The target is an adaptor protein ClpS core domain-containing protein from the Bacteroidota/Chlorobiota group.

Target sequence: MSTEEKLQPGQDAVVLKEQSLVLFNDHENSFDFVIDVLCAVCNHNEEQAEQCAWITHYKGKCQIMSGSYEQLREKADLILDVGLTVEIQ

Starting nanobody, numbered sequentially along the chain: QVQLVESGGGLVQPGGSLRLSCAASGFSVRIYDVGWFRQDPGKEREFVAALRPRRGGTAYADSVKGRFTISRDNAKNTLYLQMNNPKPEDTAVYYCARFPPRRKSLSPEDVDYWGQGTQVTVSS

Predicted starting complex, target first:
Amino acid sequence: MSTEEKLQPGQDAVVLKEQSLVLFNDHENSFDFVIDVLCAVCNHNEEQAEQCAWITHYKGKCQIMSGSYEQLREKADLILDVGLTVEIQ
Amino acid sequence: QVQLVESGGGLVQPGGSLRLSCAASGFSVRIYDVGWFRQDPGKEREFVAALRPRRGGTAYADSVKGRFTISRDNAKNTLYLQMNNPKPEDTAVYYCARFPPRRKSLSPEDVDYWGQGTQVTVSS
């Protein structure tokens, strides 16, 4: 009698896409300022921020955080306001 | 909303020391240009010192170089002005200020947010 063991398909959980906030190299901002922004906005510790700054310098870009668009947009807007270049990808 | 609240002003003797504080809210002192101005009655606000994180340095008016030091505490989001060896000429209302992003000028006309000021009086 109890042979129906299949769950109903059609799970309706909202799937939040994982996106990346990517910092791009520029010629206008000091190394120390990039570190300050990453620490203040992205909660990097000093070593993490320094490493990201080096990667950005040598590779041209670095992923600095991940999350949903809504989570990243507030951070991206702030970083753009203070003069760094970021994109949500 | 952005707010700047100065404290620590008062009477100080020549040759003594006094530290002014500016508690900031609504923005991070770690990543915005911030500074101190001062004003005598009937005069324009005069630049004293600035901390410029984006440009990597500090700036001081010639009249205070070597005597005053600007600093910050990132954890408390607070800007400081350490006033060593003050002179009677340093008597003024001192204001904390934030500059808009990407501006090079340290002119009072370019300040986007001011504190309410704190009086410093150096006895003669």
């Amino acid at each position: 009698m109890s042979t129906e063991e299949k769950l109903q398909p059609g799970q309706d959980a909202v799937v939040l896409k994982e996106q990346s906030l990517v910092l791009f190299n520029d010629h206008e901002n000091s190394f120390d300022f990039v570190i300050d922004v990453l620490c203040a906005v992205c909660n990097h510790n000093e070593e993490q921020a320094e490493q990201c700054a080096w990667i950005t310098h040598y590779k041209g870009k670095c992923q600095i955080m991940s999350g949903s668009y809504e989570q990243l947009r507030e951070k991206a807007d702030l970083i753009l306001d203070v003069g760094l270049t970021v994109e949500i990808q | 909303q952005v707010q700047l609240v100065e404290s620590g002003g008062g009477l100080v003797q020549p040759g003594g020391s006094l530290r002014l504080s500016c508690a900031a809210s609504g923005f991070s002192v770690r990543i915005y240009d911030v500074g101190w101005f001062r004003q005598d009655p009937g005069k324009e606000r005069e630049f004293v010192a600035a901390l410029r994180p984006r440009r990597g340095g500090t700036a001081y008016a010639d009249s205070v170089k070597g005597r005053f030091t600007i600093s910050r505490d990132n954890a408390k989001n607070t800007l400081y002005l350490q006033m060593n060896n003050p002179k009677p000429e340093d008597t003024a209302v001192y204001y904390c200020a934030r500059f808009p992003p990407r501006r090079k000028s340290l002119s009072p006309e370019d300040v986007d947010y001011w504190g309410q000021g704190t009086q410093v009086t150096v006895s003669s």

Every structure and every binding outcome here comes from prediction, and none has been measured.

We begin with R54S, in the binder's CDR2, and predicted binding is stronger. Arg54 forms a salt bridge with the target's Glu28, hydrogen bonds to Asn29 and rests against Phe33. Serine keeps only the Phe33 contact, while over in CDR3 the binder's Arg102 settles onto target Val82. Giving up polar contacts is not an obvious way to improve, but holding a long, flexible side chain in place may cost more than they return. R54S joins the parent sequence, the design on which we build.

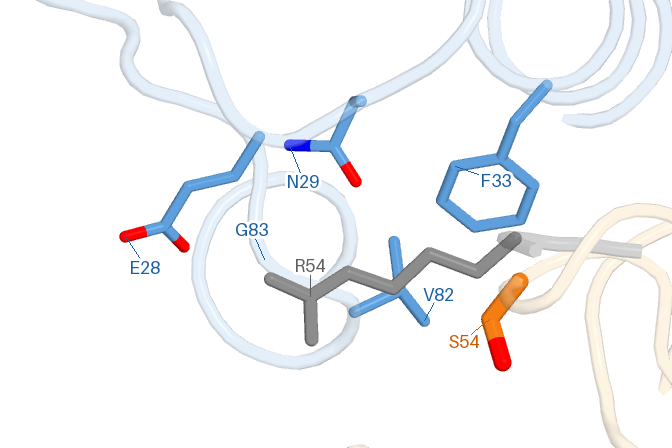
R54S with target Glu28, Asn29, Phe33, Val82 and Gly83, showing the old side chain in gray, the new one in orange and target residues in blue. Only one of the repeated predictions is pictured each time, with dashes for its possible hydrogen bonds; the discussion ignores those that don't recur across predictions.

The next variant carries D110N, in CDR3, and ranks worse than the parent sequence. The binder's Asp110 has no consistent contact with the target, yet with the neutral amide the complex can't be modelled reliably. The contacts don't explain this, and we keep the aspartate.

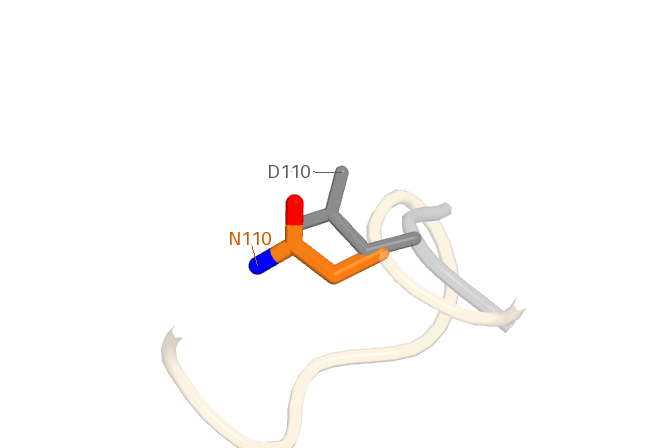
D110N, with no target residue near enough to draw.

Back in CDR2, P53Q is predicted to diminish binding. Glutamine lies against target Phe33 as proline does, but the surroundings change. The binder's Arg72, in the framework, loses its salt bridge to Asp36, its Tyr32 leaves Leu78, and its Arg102 trades Val82 for a salt bridge to Glu28. Perhaps the longer, polar side chain shifts how the whole nanobody sits. Proline stays.

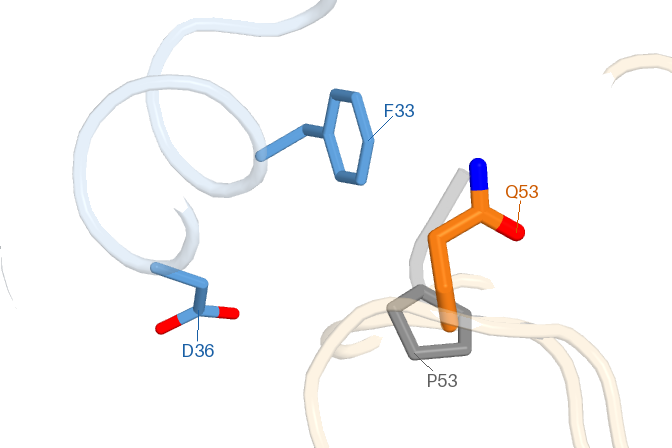
P53Q beside target Phe33 and Asp36.

Now take P101Y, in CDR3, whose predicted effect is strongly negative. Pro101 presses against the target's Asp81, whereas the tyrosine variant finds no convincing way to dock. Proline is compact and restricts the backbone, so a large aromatic ring could both crowd this spot and leave the loop less well shaped. We set it aside.

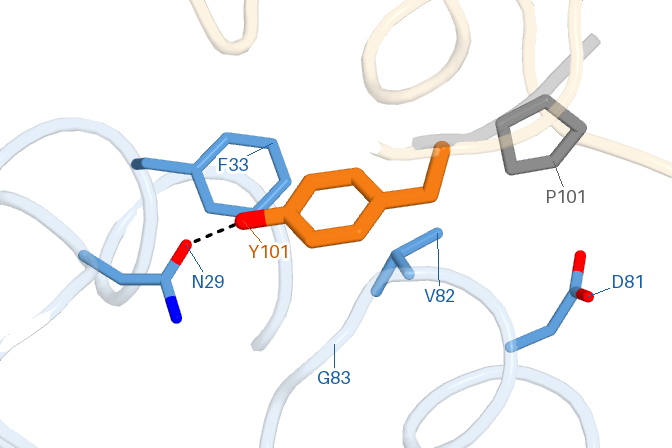
P101Y with target Asn29, Phe33, Asp81, Val82 and Gly83.

With S54A, in CDR2, predicted binding is weaker. Ser54 touches target Phe33, and removing just its hydroxyl leaves the binder's placement uncertain. You might expect alanine to suit an aromatic neighbour. The hydroxyl may instead help the loop's shape or solvation, though no hydrogen bond to the target accounts for it. Serine remains.

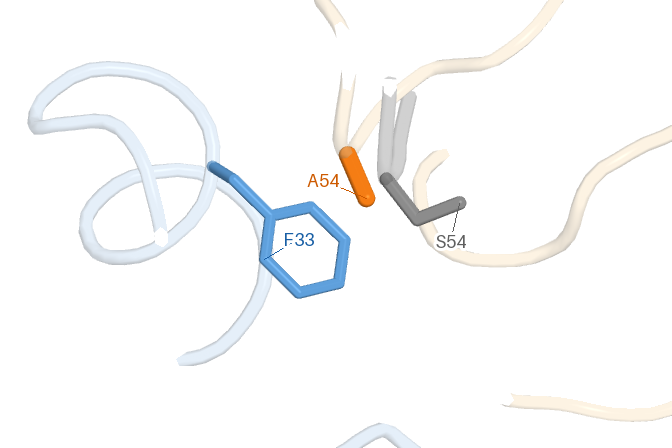
S54A next to target Phe33.

The CDR3 replacement R102K ranks far worse. In the parent sequence Arg102 leans on target Val82, and with lysine no dependable binding arrangement emerges. Both are positive, so charge alone is evidently not enough. Arginine's reach or its flat guanidinium group may matter, and we retain it.

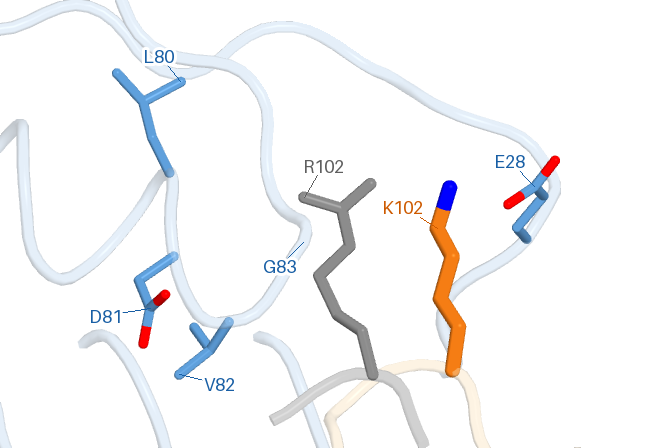
R102K with target Glu28 and the stretch from Leu80 to Gly83.

One residue earlier, P101I has a negative predicted effect. Isoleucine keeps the contact with target Asp81 and adds Val82, which looks attractive locally. But the binder's Ile31 comes off Asp36, its Tyr32 off Leu78 and its Arg102 off Val82. As with tyrosine, the likely lesson is that a small, rigid proline lets its neighbours sit properly, so Pro101 stays.

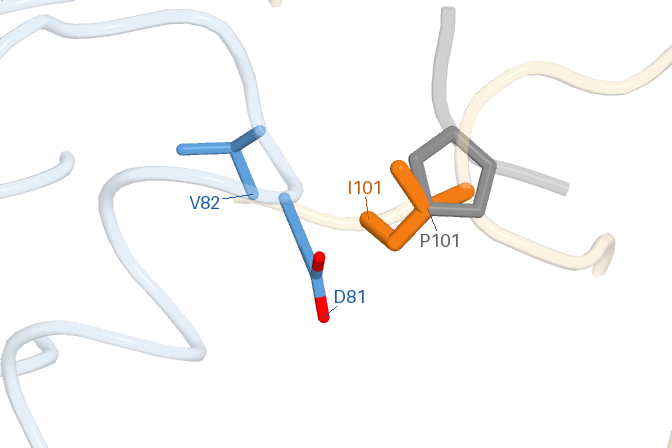
P101I against target Asp81 and Val82.

The next variant combines R30K and Y32W in CDR1 with P53S and S54A in CDR2, and predicted binding is much weaker. In the parent sequence, Arg30 makes salt bridges to target Asp36 and Glu46 and lies along Asp36 and Cys39. The binder's Tyr32 covers Leu78 and Val82, and its Pro53 and Ser54 meet Phe33. With all four replaced, there is no trustworthy pose to inspect. S54A is already unfavourable alone, but we can't apportion the rest of the loss, and none is kept.

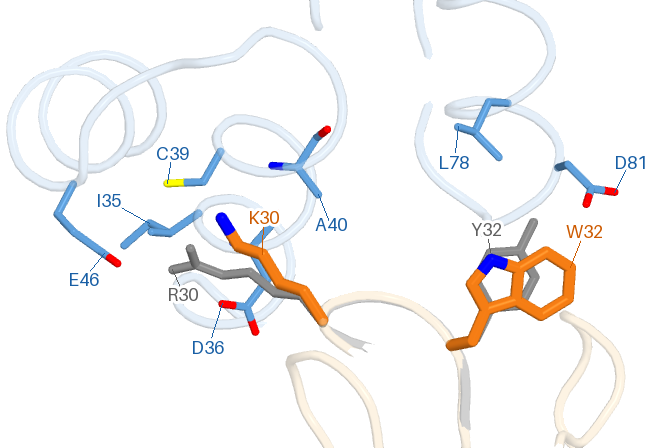
R30K and Y32W, laid onto the earlier design's pose, near target Asp36, Cys39, Glu46, Leu78 and Asp81.

On its own, P53G is predicted to diminish binding sharply. Glycine removes the ring that meets target Phe33, and the binder no longer docks in a well-defined way. Lost nonpolar surface and a floppier CDR2 are both plausible causes. The parent sequence is unchanged.

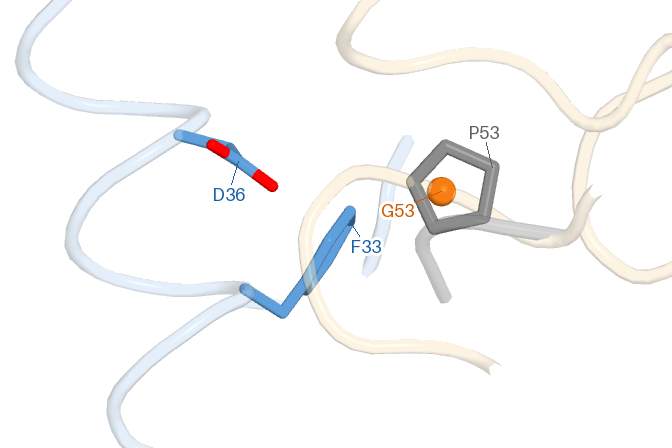
P53G, laid onto the earlier design's pose, with target Phe33 and Asp36.

In CDR1, R30H ranks much worse. Arginine reaches two acids on the target's helices, Asp36 and Glu46, while the histidine variant can't be placed with confidence. Histidine is shorter and mostly uncharged at neutral pH, so it probably can't sustain those salt bridges. Arg30 stays.

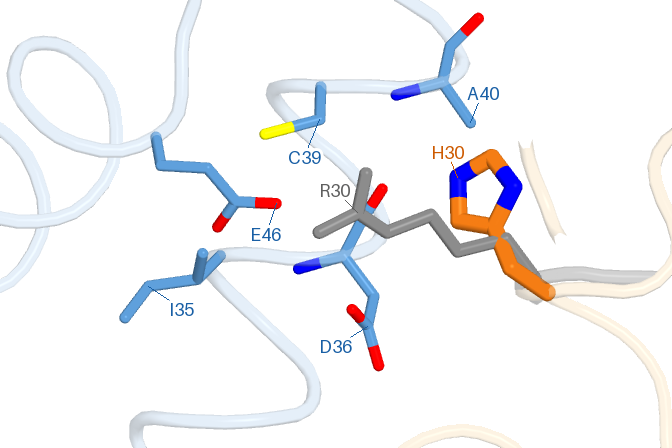
R30H, laid onto the earlier design's pose, among target Ile35, Asp36, Cys39, Ala40 and Glu46.

Also in CDR1, S28W is predicted to boost binding. Serine only grazes the target's Ala40, but tryptophan spreads across Ala40, Val41 and Leu78. These helical residues offer a nonpolar patch, and covering it with a broad indole ring plausibly outweighs the accompanying loss of contact between the binder's Tyr32 and Leu78. Trp28 enters the parent sequence alongside Ser54.

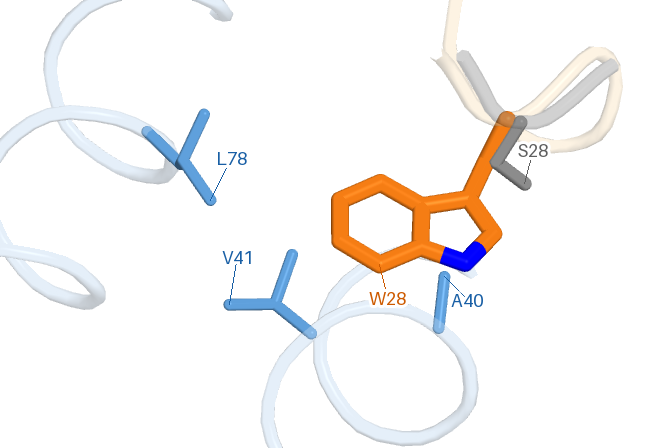
S28W with target Ala40, Val41 and Leu78.

Now we take P53V and S54R in CDR2 together with R102Q and D112A in CDR3, and the predicted effect is positive. Val53 takes over proline's contact with target Phe33. The restored Arg54 also touches that ring, hydrogen bonds to Asn29, and makes backbone hydrogen bonds with target Ser30, including a backbone-to-backbone link that the starting arginine lacks. Gln102 preserves the hydrogen bond that Arg102 by now makes to the backbone of target Asp81, but gives up the packing against Val82 and Gly83. Position 112 has no lasting target contact either way.

Elsewhere, the binder's Arg30 gains Ala40, its Ile31 leaves Val82, and its Tyr32 loses a hydrogen bond to Asp81. Arginine at 54 may suit this altered loop better than the original one, but no single replacement can take the credit. All four are carried forward.

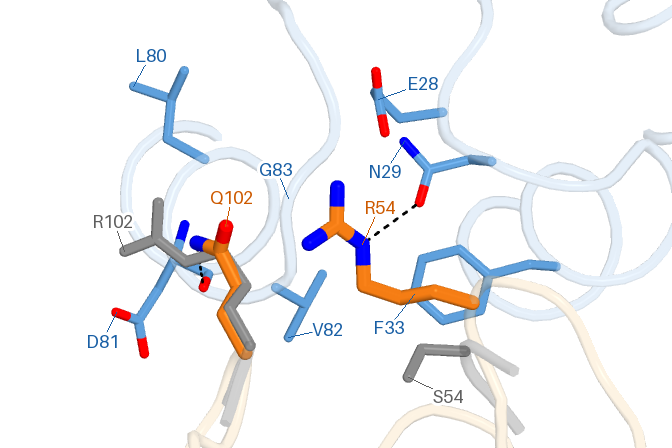
S54R and R102Q with target Glu28, Asn29, Phe33 and Leu80 through Gly83.

A variant spanning all three CDRs, with R30P, Y32R, V53P and P101Y, ranks far worse than this new parent sequence. It replaces the arginine paired with target Asp36 and Glu46, along with the residues resting on Val82, Phe33 and Asp81, and yields no credible complex. The result agrees with the single replacements at 30 and 101, although the causes can't be separated here. We discard the set.

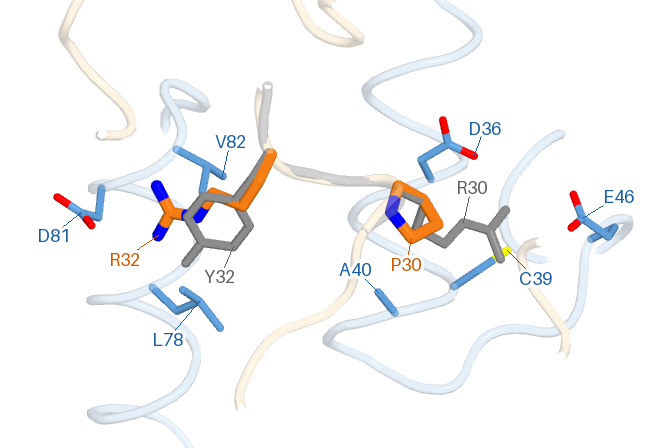
R30P and Y32R, laid onto the earlier design's pose, near target Asp36, Glu46, Leu78, Asp81 and Val82.

With R30Y, I31V, V53L and P101R, again across the three loops, predicted binding is far weaker. The nanobody adopts a different pose. Tyr30 abandons the target's acids for Val41, Leu78 and Val82, and hydrogen bonds to the Leu78 backbone. Binder position 31 moves from Asp36 and Val37 to Phe33, position 53 from Phe33 to Asp36, and position 101 from Asp81 to a salt bridge with Asp36. These new pairings apparently don't make up for the arrangement they displace, and none of the replacements is retained.

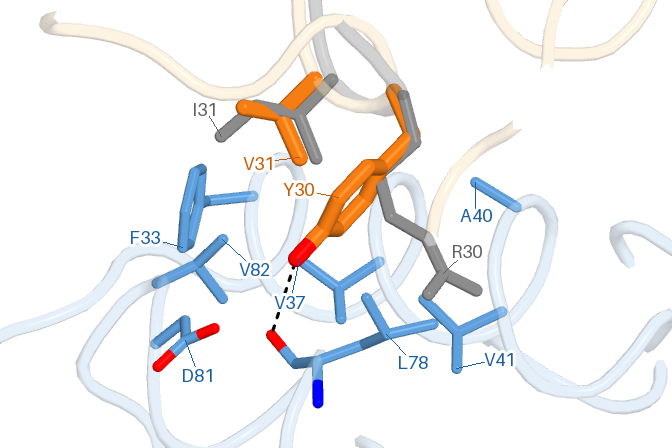
R30Y and I31V, with the old binder laid onto the new pose, near target Phe33, Val37, Val41, Leu78 and Val82.

Next is V53I, in CDR2, and its predicted effect is large and negative. Isoleucine still meets target Phe33. However, the binder's Arg54 loses its backbone-to-backbone bond with Ser30 and gains a hydrogen bond to the Val82 backbone, while its Gln102 lets go of the Asp81 backbone. One extra methylene seems enough to push neighbouring hydrogen bonds out of register. We keep valine.

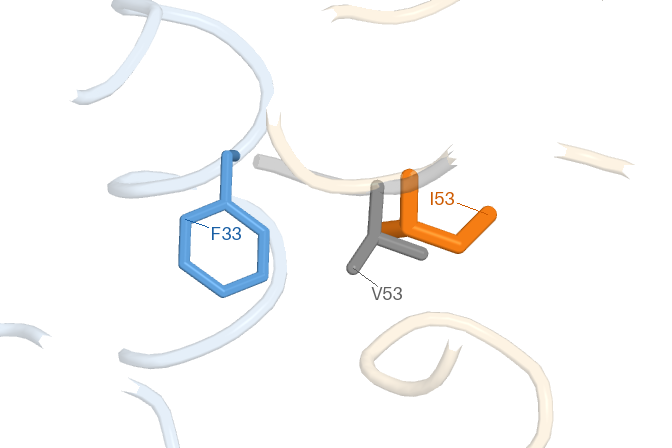
V53I beside target Phe33.

Combining W28S in CDR1, R52K and V53P in CDR2, and Q102R in CDR3 is predicted to diminish binding greatly. Ser28 merely brushes target Ala40, giving up tryptophan's nonpolar patch. Pro53 still meets Phe33, and position 52 has no regular target contact as either residue. Arg102 only skims Leu80, Asp81 and Gly83, without glutamine's hydrogen bond. The binder's Ile31 gains Ala40 as its Arg30 loses it, and Arg54 loses its backbone bonds with target Ser30. Several losses probably add up, and the parent sequence stands.

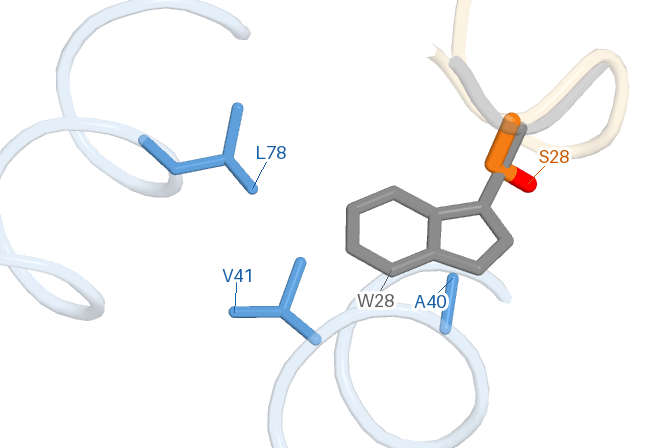
W28S with target Ala40, Val41 and Leu78.

The best design overall is therefore the one that differs from the start by S28W, P53V, R102Q and D112A, with position 54 back at arginine. It ranks far better than the starting nanobody, and its interface is predicted with moderate confidence.

Final sequence: QVQLVESGGGLVQPGGSLRLSCAASGFWVRIYDVGWFRQDPGKEREFVAALRVRRGGTAYADSVKGRFTISRDNAKNTLYLQMNNPKPEDTAVYYCARFPPQRKSLSPEDVAYWGQGTQVTVSS

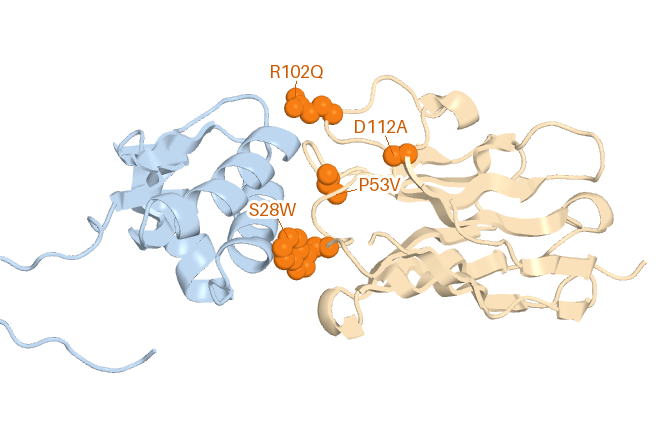
The whole final complex, with the target in pale blue, the binder in pale orange and the side chains that differ from the start as orange spheres.

So what does this target want from a binder? In CDR1, the predictions favour a large aromatic residue at 28 over the target's Ala40, Val41 and Leu78, and an arginine at 30 that reaches both Asp36 and Glu46. The binder's Arg72 also pairs with Asp36, its Ile31 lies on Asp36 and Val37, and its Tyr32 covers Val82, though none of those three is tested alone.

In CDR2, they favour a compact nonpolar residue at 53 against target Phe33, with valine in the best combination. Position 54 depends on context: serine ranks better in the starting loop, while the final arginine bonds to target Asn29 and Ser30, and the binder's Arg55 pairs with Glu28. In CDR3, they favour proline at 101 against target Asp81, and a residue at 102, such as glutamine, that hydrogen bonds to the Asp81 backbone.

The predictions argue against giving up Arg30 or Asp110, putting bulk at 101, or using glycine, glutamine or isoleucine at 53. Even alanine for serine at 54 and lysine for arginine at 102 weaken predicted binding, so a conservative replacement here needs as much checking as a bold one.